A phenylalanine on a helix of the target, a KaiB domain-containing protein, lay in the middle of the site, where loops from both chains of an antibody Fv converged. Nonpolar residues surrounded it, with charged ones farther out. All structures and binding effects described here were computed, and none was measured.

Target sequence: MWELRLYVAGPTPKCLRAFSNLKKICESHLACGYRIEIVDLLENPQLARADQIIAIPTLVRKLPAPMRKIIGDLSNTERVLVGLDVRPVE

Starting antibody: VH: QVQLVQSGAEVKKPGASVKVSCKASGYTFTNHYLNWMRQAPGQGLEWMGWIYPKNGDTTYADKFQGRVTFTLDTSISTAYMELSRLRSDDTAVYYCARSGYFVPLVSHYWGQGTLVTVSS VL: DVVMTQSPLSLPVTLGQPASISCRSSQSVLNKDLYSALHWYLQKPGQSPQLLIYLDVVQASGVPDRFSGSGSGTDFTLKISRVEAEDVGVYYCMQSLNDPLTFGQGTKLEIK

Computed backbone of the complex, before any changes:
């Protein structure tokens, strides 16, 4: 089970593209199951500091441990898969 | 901490008007769409329209066009829905609901509902 | 208007068993940024509706892990992996791509 959090700051084009790209990656590469939560820092600004979010958008893999963070709109699937430590299935 | 508190239940006769209030707290009133929905007894949810407090823009569902008016008093963070020429099939619980930031018009917080009963 | 059709309309489920609710839209609710404007609400007995899932797959704050959404442009599914007593109520899908915003007819989930 993958637990993923996408940190955004409102519905900017970059943040919307990040969500769209994340959904595609999850559907095509995380077949065992995934859960996505969106954290909007305009609604919860205190979470930027608490969760150490320095750029928007940022994807955080909470599970499986250890935690990993990927900054950007997630447009490069290969880089996102490497950043999430997703292994190719043979 | 976000709250939407609606006015109390009302009993009206056919042909009258009703005005339901929705007082918002816990957020910046002008930053979010407010949707209005209703639910007849034992029935599903029906969208009536939205108002955007920042500029006063409204959209009304065609079914209610000409009978419903959304208004605001931004000084007290309150929205109003007025429905005129009431008929018995307007008996319903009326809800206001606030959108989230990321996707406009998705209602994240709902008022408690206001029962409006129209009977002769 | 976009018509949202749910099935089943009545869903008796044994405690601890999975449940699945379907929602079909009369036209695509996939927006230009390739995500679906499809959302799920639960109305527990005597309560206001509460948001469970939005954008097809995103869990709303405070929603238990047992709820999940999936789907494509016109066909959507809400799944509950293990039904609990507190899950009793009426489930609605809703689309927000096109005005008017429209809800499905509702699916009443009951413990049998």
């Amino acid at each position: 089970m993958w637990e993923l959090r996408l940190y955004v700051a409102g519905p900017t084009p970059k943040c919307l593209r990040a969500f769209s790209n994340l959904k595609k990656i999850c559907e095509s590469h995380l077949a065992c199951g995934y859960r996505i939560e969106i954290v909007d820092l305009l609604e919860n600004p205190q979470l930027a500091r608490a969760d150490q979010i320095i750029a928007i958008p940022t994807l955080v893999r909470k599970l499986p441990a250890p935690m990993r963070k990927i900054i950007g709109d997630l447009s490069n699937t290969e880089r996102v898969l490497v950043g999430l430590d997703v292994r190719p299935v043979e | 901490q976000v709250q939407l508190v609606q006015s109390g239940a009302e009993v009206k006769k056919p042909g009258a008007s009703v005005k339901v209030s929705c007082k918002a707290s816990g957020y910046t009133f002008t930053n979010h769409y407010l949707n209005w929905m209703r639910q007849a007894p034992g029935q599903g949810l029906e969208w009536m329209g939205w108002i955007y407090p920042k500029n006063g823009d409204t959209t009304y569902a065609d079914k209610f066009q000409g009978r419903v008016t959304f208004t605001l008093d931004t000084s007290i963070s309150t929205a109003y829905m007025e429905l005129s020429r009431l008929r018995s099939d307007d008996t319903a619980v009326y809800y206001c609901a606030r959108s989230g930031y990321f996707v406009p018009l998705v209602s994240h917080y709902w008022g408690q509902g206001t029962l409006v009963t129209v009977s002769s | 208007d976009v018509v949202m059709t749910q099935s089943p309309l009545s869903l008796p489920v044994t405690l601890g068993q999975p449940a699945s609710i379907s929602c079909r839209s009369s036209q695509s609710v996939l927006n230009k940024d390739l995500y679906s404007a499809l959302h799920w609400y639960l109305q527990k007995p005597g309560q206001s509706p509460q948001l469970l899932i939005y954008l097809d797959v995103v869990q709303a704050s405070g929603v238990p892990d047992r709820f999940s959404g999936s789907g494509s442009g016109t066909d959507f599914t809400l799944k509950i992996s293990r039904v609990e007593a507190e899950d009793v109520g009426v489930y609605y899908c809703m689309q927000s791509l096109n005005d008017p915003l429209t809800f499905g007819q509702g699916t009443k989930l009951e413990i049998k």

Residues are numbered sequentially along each chain, not by an antibody scheme. Those marked heavy-chain or light-chain belong to the antibody. Each mutant was built on and compared with the reference, the best design up to that point.

Light-chain Val58→Ile, in CDR-L2, was predicted to destabilize the complex severely. The valine had nestled between the target's helical Phe19 and its strand residues Ile36, Glu37 and Ile38. The mutant could not be placed with confidence, so its contacts are unknown. Isoleucine is only one carbon larger, which suggests there was little room to spare.

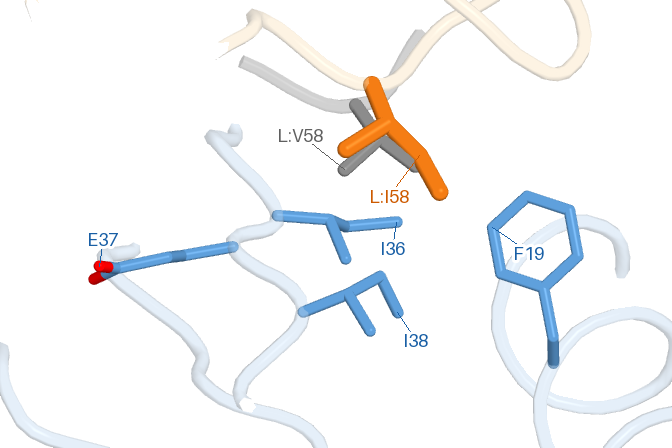
Light-chain Val58→Ile, with the old side chain in gray, the new one in orange, and target Phe19, Ile36, Glu37 and Ile38 in blue. Each close-up shows one of several predicted models, with close polar atoms joined by dashes; the text follows the consensus of the predictions, so the two can differ.

Light-chain Val58→Glu also brought a large predicted destabilization. No reliable binding geometry emerged. Besides being longer than valine, glutamate would put a negative charge among nonpolar side chains and near target Glu37, probably a poor trade for the lost packing.

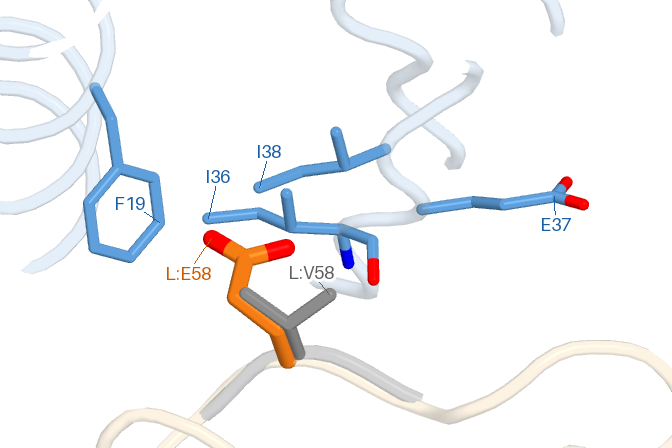
Light-chain Val58→Glu, laid onto the earlier design's pose, with target Phe19, Ile36, Glu37 and Ile38.

In CDR-H1, heavy-chain His32→Tyr was computed to destabilize the complex. The histidine had only grazed target Glu43, and the mutant's placement was uncertain, so the contacts do not explain the loss.

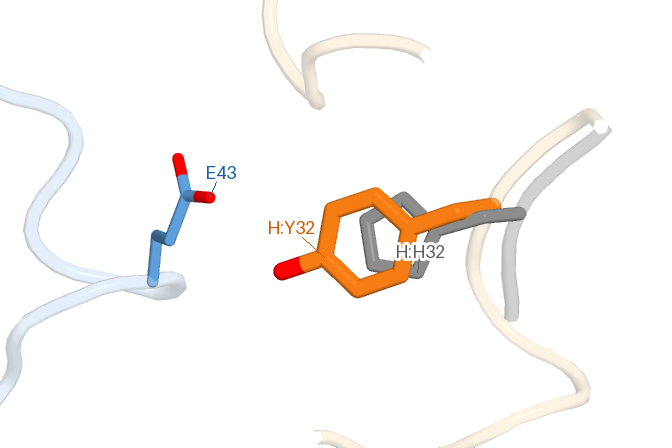
Heavy-chain His32→Tyr beside target Glu43.

Heavy-chain Phe102→Tyr, in CDR-H3, strongly destabilized the modelled complex. The phenylalanine had occupied a pocket formed by target Val8, Gly10, Pro11, Cys15, Leu16, Phe19 and Ile38. The mutant gave no trustworthy pose, but such a nonpolar pocket would probably offer an added hydroxyl neither space nor a good hydrogen-bond partner.

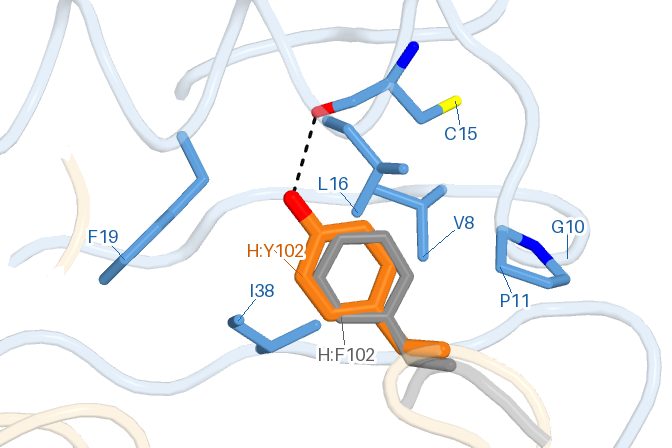
Heavy-chain Phe102→Tyr among target Val8, Gly10, Pro11, Cys15, Leu16, Phe19 and Ile38.

With light-chain Leu34→Phe, in CDR-L1, predicted stability was essentially unchanged, and the substitution was not kept. Either residue made a backbone hydrogen bond with target Ser20, an interaction that need not depend on which nonpolar side chain is present. Elsewhere, light-chain Gln59 lost a hydrogen bond to target Arg35 at no evident net cost.

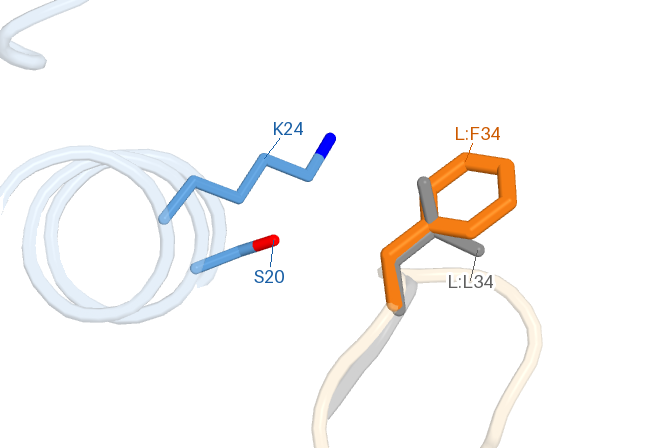
Light-chain Leu34→Phe near target Ser20 and Lys24.

Light-chain Val58→Tyr was predicted to destabilize the complex greatly. Valine's fit against target Phe19 and the neighboring strand gave way to an uncertain pose. A phenol ring was presumably too bulky for the gap.

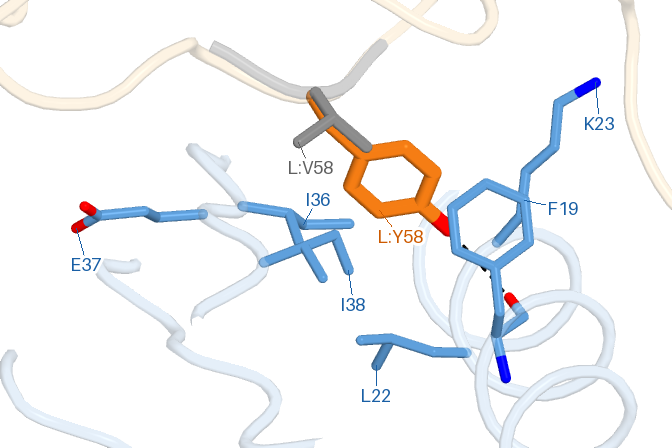
Light-chain Val58→Tyr with target Phe19, Leu22, Lys23, Ile36, Glu37 and Ile38.

Light-chain Ser36→Asp, in CDR-L1, was predicted to stabilize the complex greatly, and this mutant became the reference. Serine had scarcely reached target Lys23, whereas aspartate formed a salt bridge with it. Nearby, light-chain Leu34 settled against target Leu16, Arg17 and Ser20, although light-chain Gln59 lost its hydrogen bond to target Arg35. The lysine already paired with light-chain Asp56, and a second carboxylate may have helped by anchoring CDR-L1 to the helix.

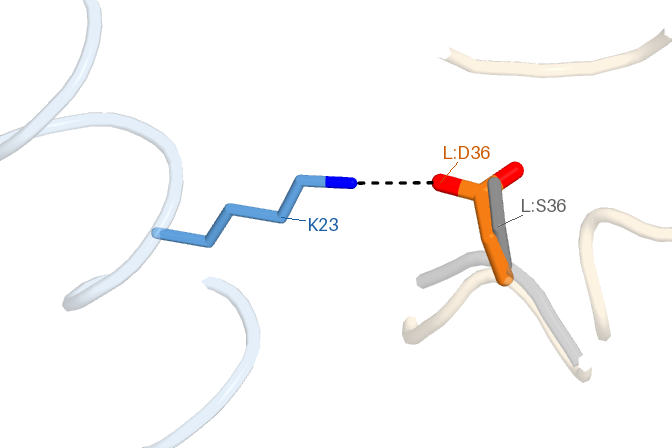
Light-chain Ser36→Asp beside target Lys23.

Heavy-chain His32→Tyr, tried on this new reference, had a neutral predicted effect and was set aside. The tyrosine lay against target Glu43 and hydrogen-bonded to it. However, heavy-chain Phe102 lost its packing with target Phe19 and a backbone hydrogen bond it made to target Asp40 in the reference, while light-chain Leu34 lost its packing with target Ser20. Gains and losses may have cancelled. The same substitution had been unfavorable earlier, a reminder that an effect can depend on the rest of the sequence.

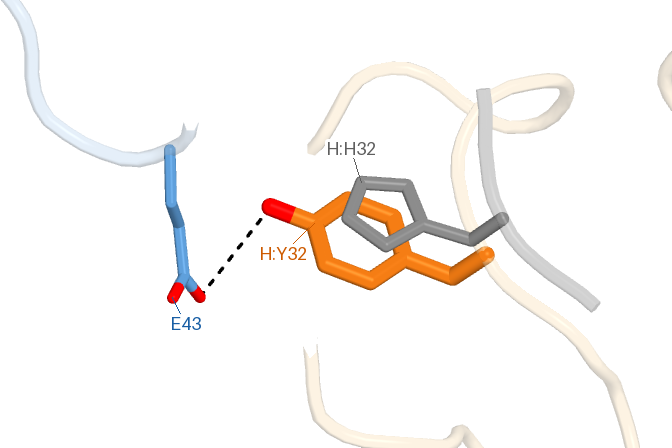
Heavy-chain His32→Tyr with target Glu43.

A large predicted destabilization followed light-chain Tyr35→Val, in CDR-L1. Valine still touched target Leu16 and Phe19, as tyrosine had. Yet light-chain Leu34 lost its packing along target Leu16, Arg17 and Ser20, while light-chain Asp33 came against that leucine. The aromatic ring may have both covered more surface and propped the loop in position.

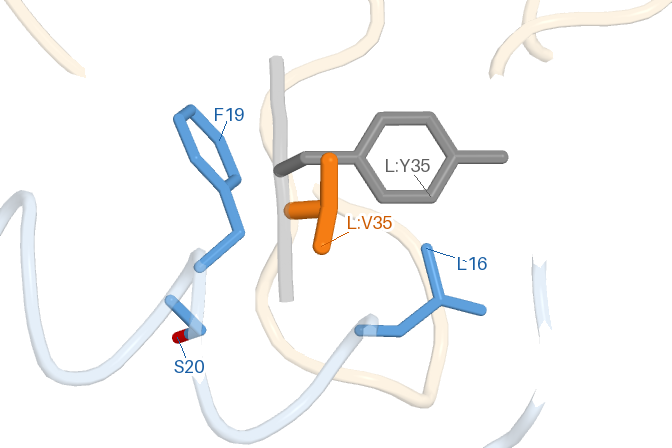
Light-chain Tyr35→Val near target Leu16, Phe19 and Ser20.

Heavy-chain Phe102→Leu sharply destabilized the computed complex. Of the pocket lining, leucine reached only target Leu16 and Ile38, and the backbone hydrogen bond to target Asp40 disappeared. Light-chain Leu34 also came away from target Leu16. Being hydrophobic was apparently not enough without the size and flat shape of the ring.

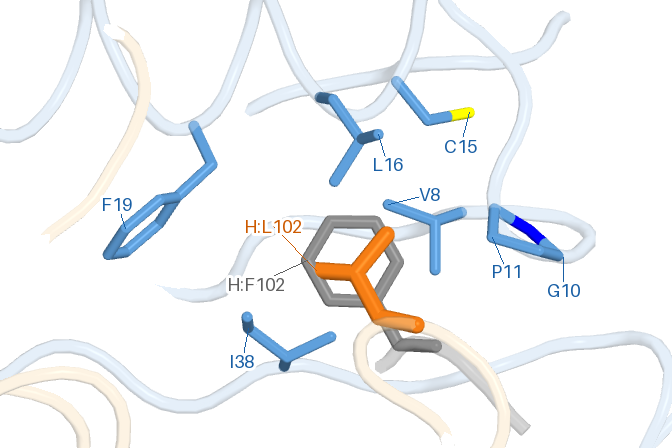
Heavy-chain Phe102→Leu among target Val8, Gly10, Pro11, Cys15, Leu16, Phe19 and Ile38.

For light-chain Val58→Phe, the prediction was a much less stable complex. No dependable pose showed what replaced valine's contacts with target Phe19 and Ile36 through Ile38. Phenylalanine lacks tyrosine's hydroxyl and glutamate's charge, so size is the simplest explanation common to these substitutions and isoleucine.

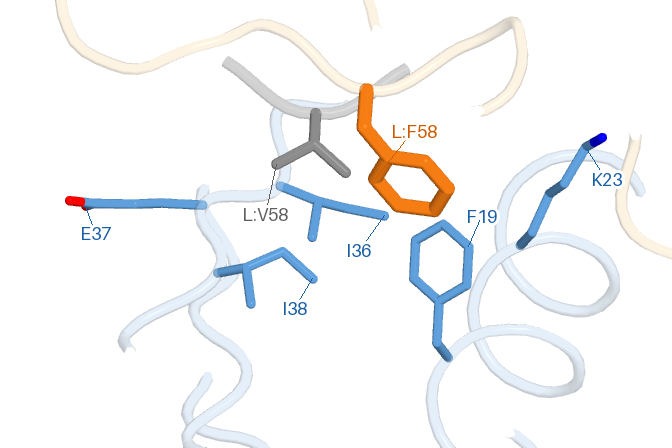
Light-chain Val58→Phe with target Phe19, Lys23, Ile36, Glu37 and Ile38.

Heavy-chain Lys54→Gly, in CDR-H2, left predicted stability about where it was, and the lysine stayed. Neither residue made lasting contact with the target, which probably explains why removing a whole charged side chain mattered so little.

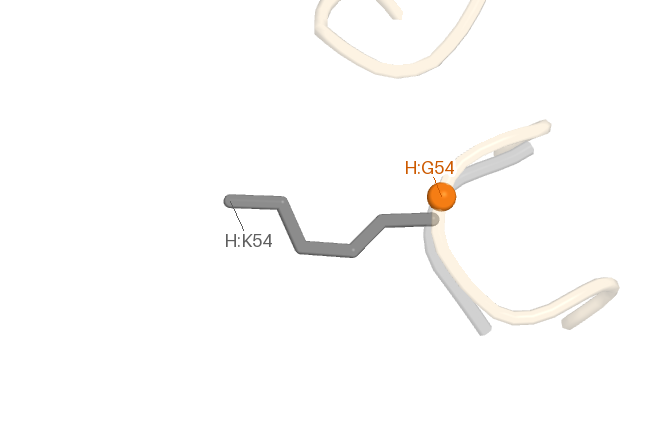
Heavy-chain Lys54→Gly, with no target residue near enough to be drawn.

In CDR-H3, heavy-chain Tyr101→Leu stabilized the modelled complex and was carried forward alongside light-chain Asp36. Tyrosine had rested on target Asp40, Leu42 and Glu43, while leucine kept only Leu42 and Glu43. A compact aliphatic group may suit the target leucine without crowding the acidic residues around it, though no new contact accounted for the gain.

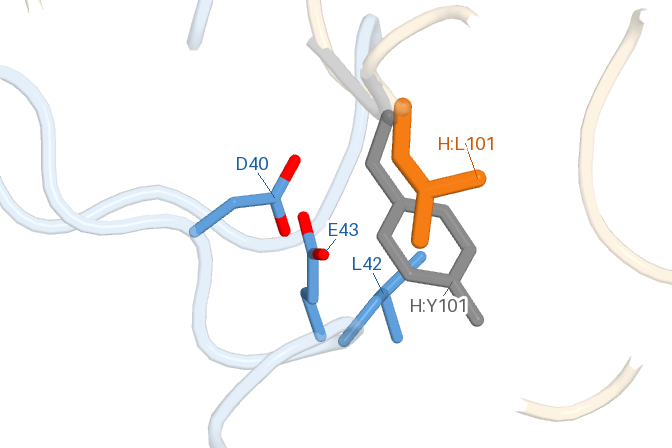
Heavy-chain Tyr101→Leu beside target Asp40, Leu42 and Glu43.

Light-chain Gln59→His, in CDR-L2, was predicted to stabilize the complex further and joined the reference. Like glutamine, histidine lay against target Arg35 and formed a backbone-to-backbone hydrogen bond with target Ile36. The framework residue light-chain Asp65 stopped packing against that arginine but kept its salt bridge. The flat imidazole might sit better against arginine than a flexible amide does, but the contacts leave the reason open.

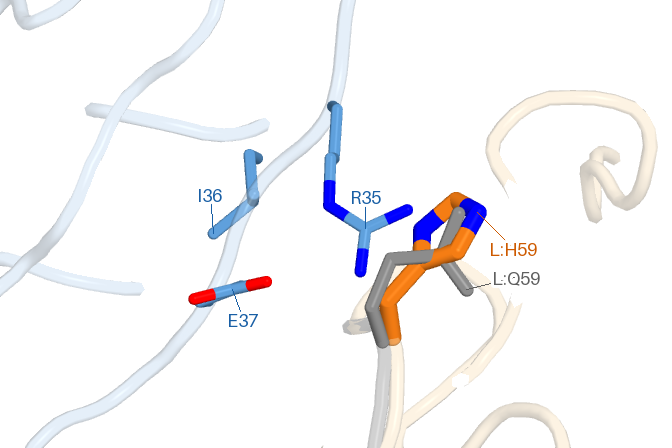
Light-chain Gln59→His with target Arg35, Ile36 and Glu37.

Heavy-chain Phe102→Asp was computed to destabilize the complex severely. Where the ring had filled the pocket, aspartate merely brushed target Pro11, Ile38 and Asp40, and the backbone hydrogen bond was gone. Light-chain Leu34 also traded packing on target Leu16 for Ser20. A short, charged side chain probably left the pocket unfilled and would be costly to strip of water.

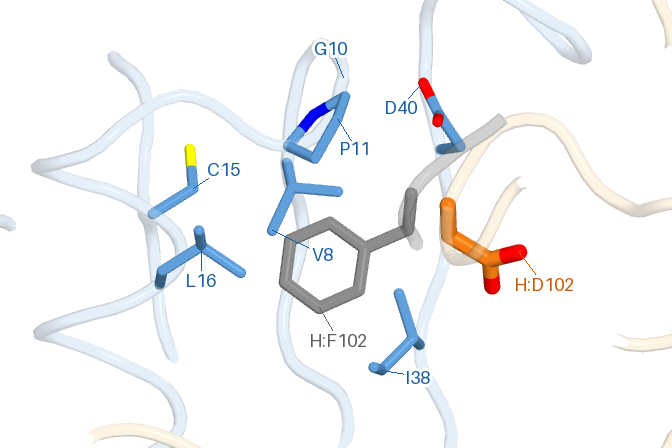
Heavy-chain Phe102→Asp among target Val8, Gly10, Pro11, Cys15, Leu16, Ile38 and Asp40.

The best design of the series combined heavy-chain Tyr101→Leu with light-chain Ser36→Asp/Gln59→His. It was predicted to form a far more stable complex than the starting antibody, with a confidently modelled interface.

Final antibody: VH: QVQLVQSGAEVKKPGASVKVSCKASGYTFTNHYLNWMRQAPGQGLEWMGWIYPKNGDTTYADKFQGRVTFTLDTSISTAYMELSRLRSDDTAVYYCARSGLFVPLVSHYWGQGTLVTVSS VL: DVVMTQSPLSLPVTLGQPASISCRSSQSVLNKDLYDALHWYLQKPGQSPQLLIYLDVVHASGVPDRFSGSGSGTDFTLKISRVEAEDVGVYYCMQSLNDPLTFGQGTKLEIK

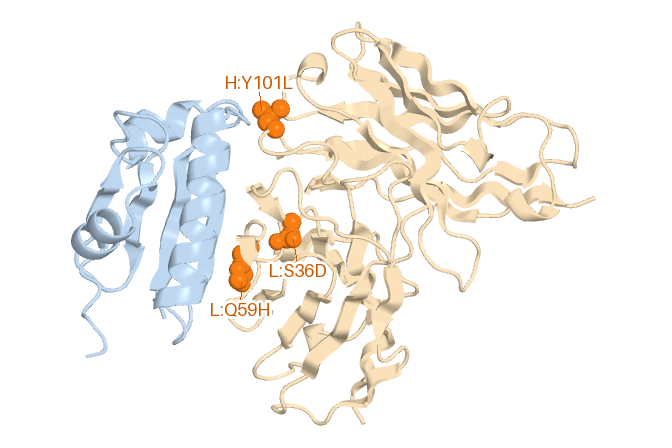
The whole final complex, with the target in pale blue, the antibody in pale orange, and side chains that differ from the start as orange spheres.

Against this target, the predictions favored a closely fitted nonpolar core around target Leu16, Phe19 and Ile38. That meant phenylalanine at heavy-chain 102, a small valine at light-chain 58, and the tyrosine ring at light-chain 35. Around the core, they favored aspartate at light-chain 36 to pair with target Lys23, leucine at heavy-chain 101 against target Leu42, and histidine at light-chain 59 against target Arg35. The best design also retained salt bridges from heavy-chain Arg98 to target Glu43 and from light-chain Asp56 and Asp65 to target Lys23 and Arg35, respectively, though no mutant tested them. The predictions argued against enlarging light-chain 58, shrinking light-chain 35, or giving heavy-chain 102 a smaller, hydroxylated or charged side chain. They favored charge where an opposite charge awaited it at the rim, and an exact fit in the center.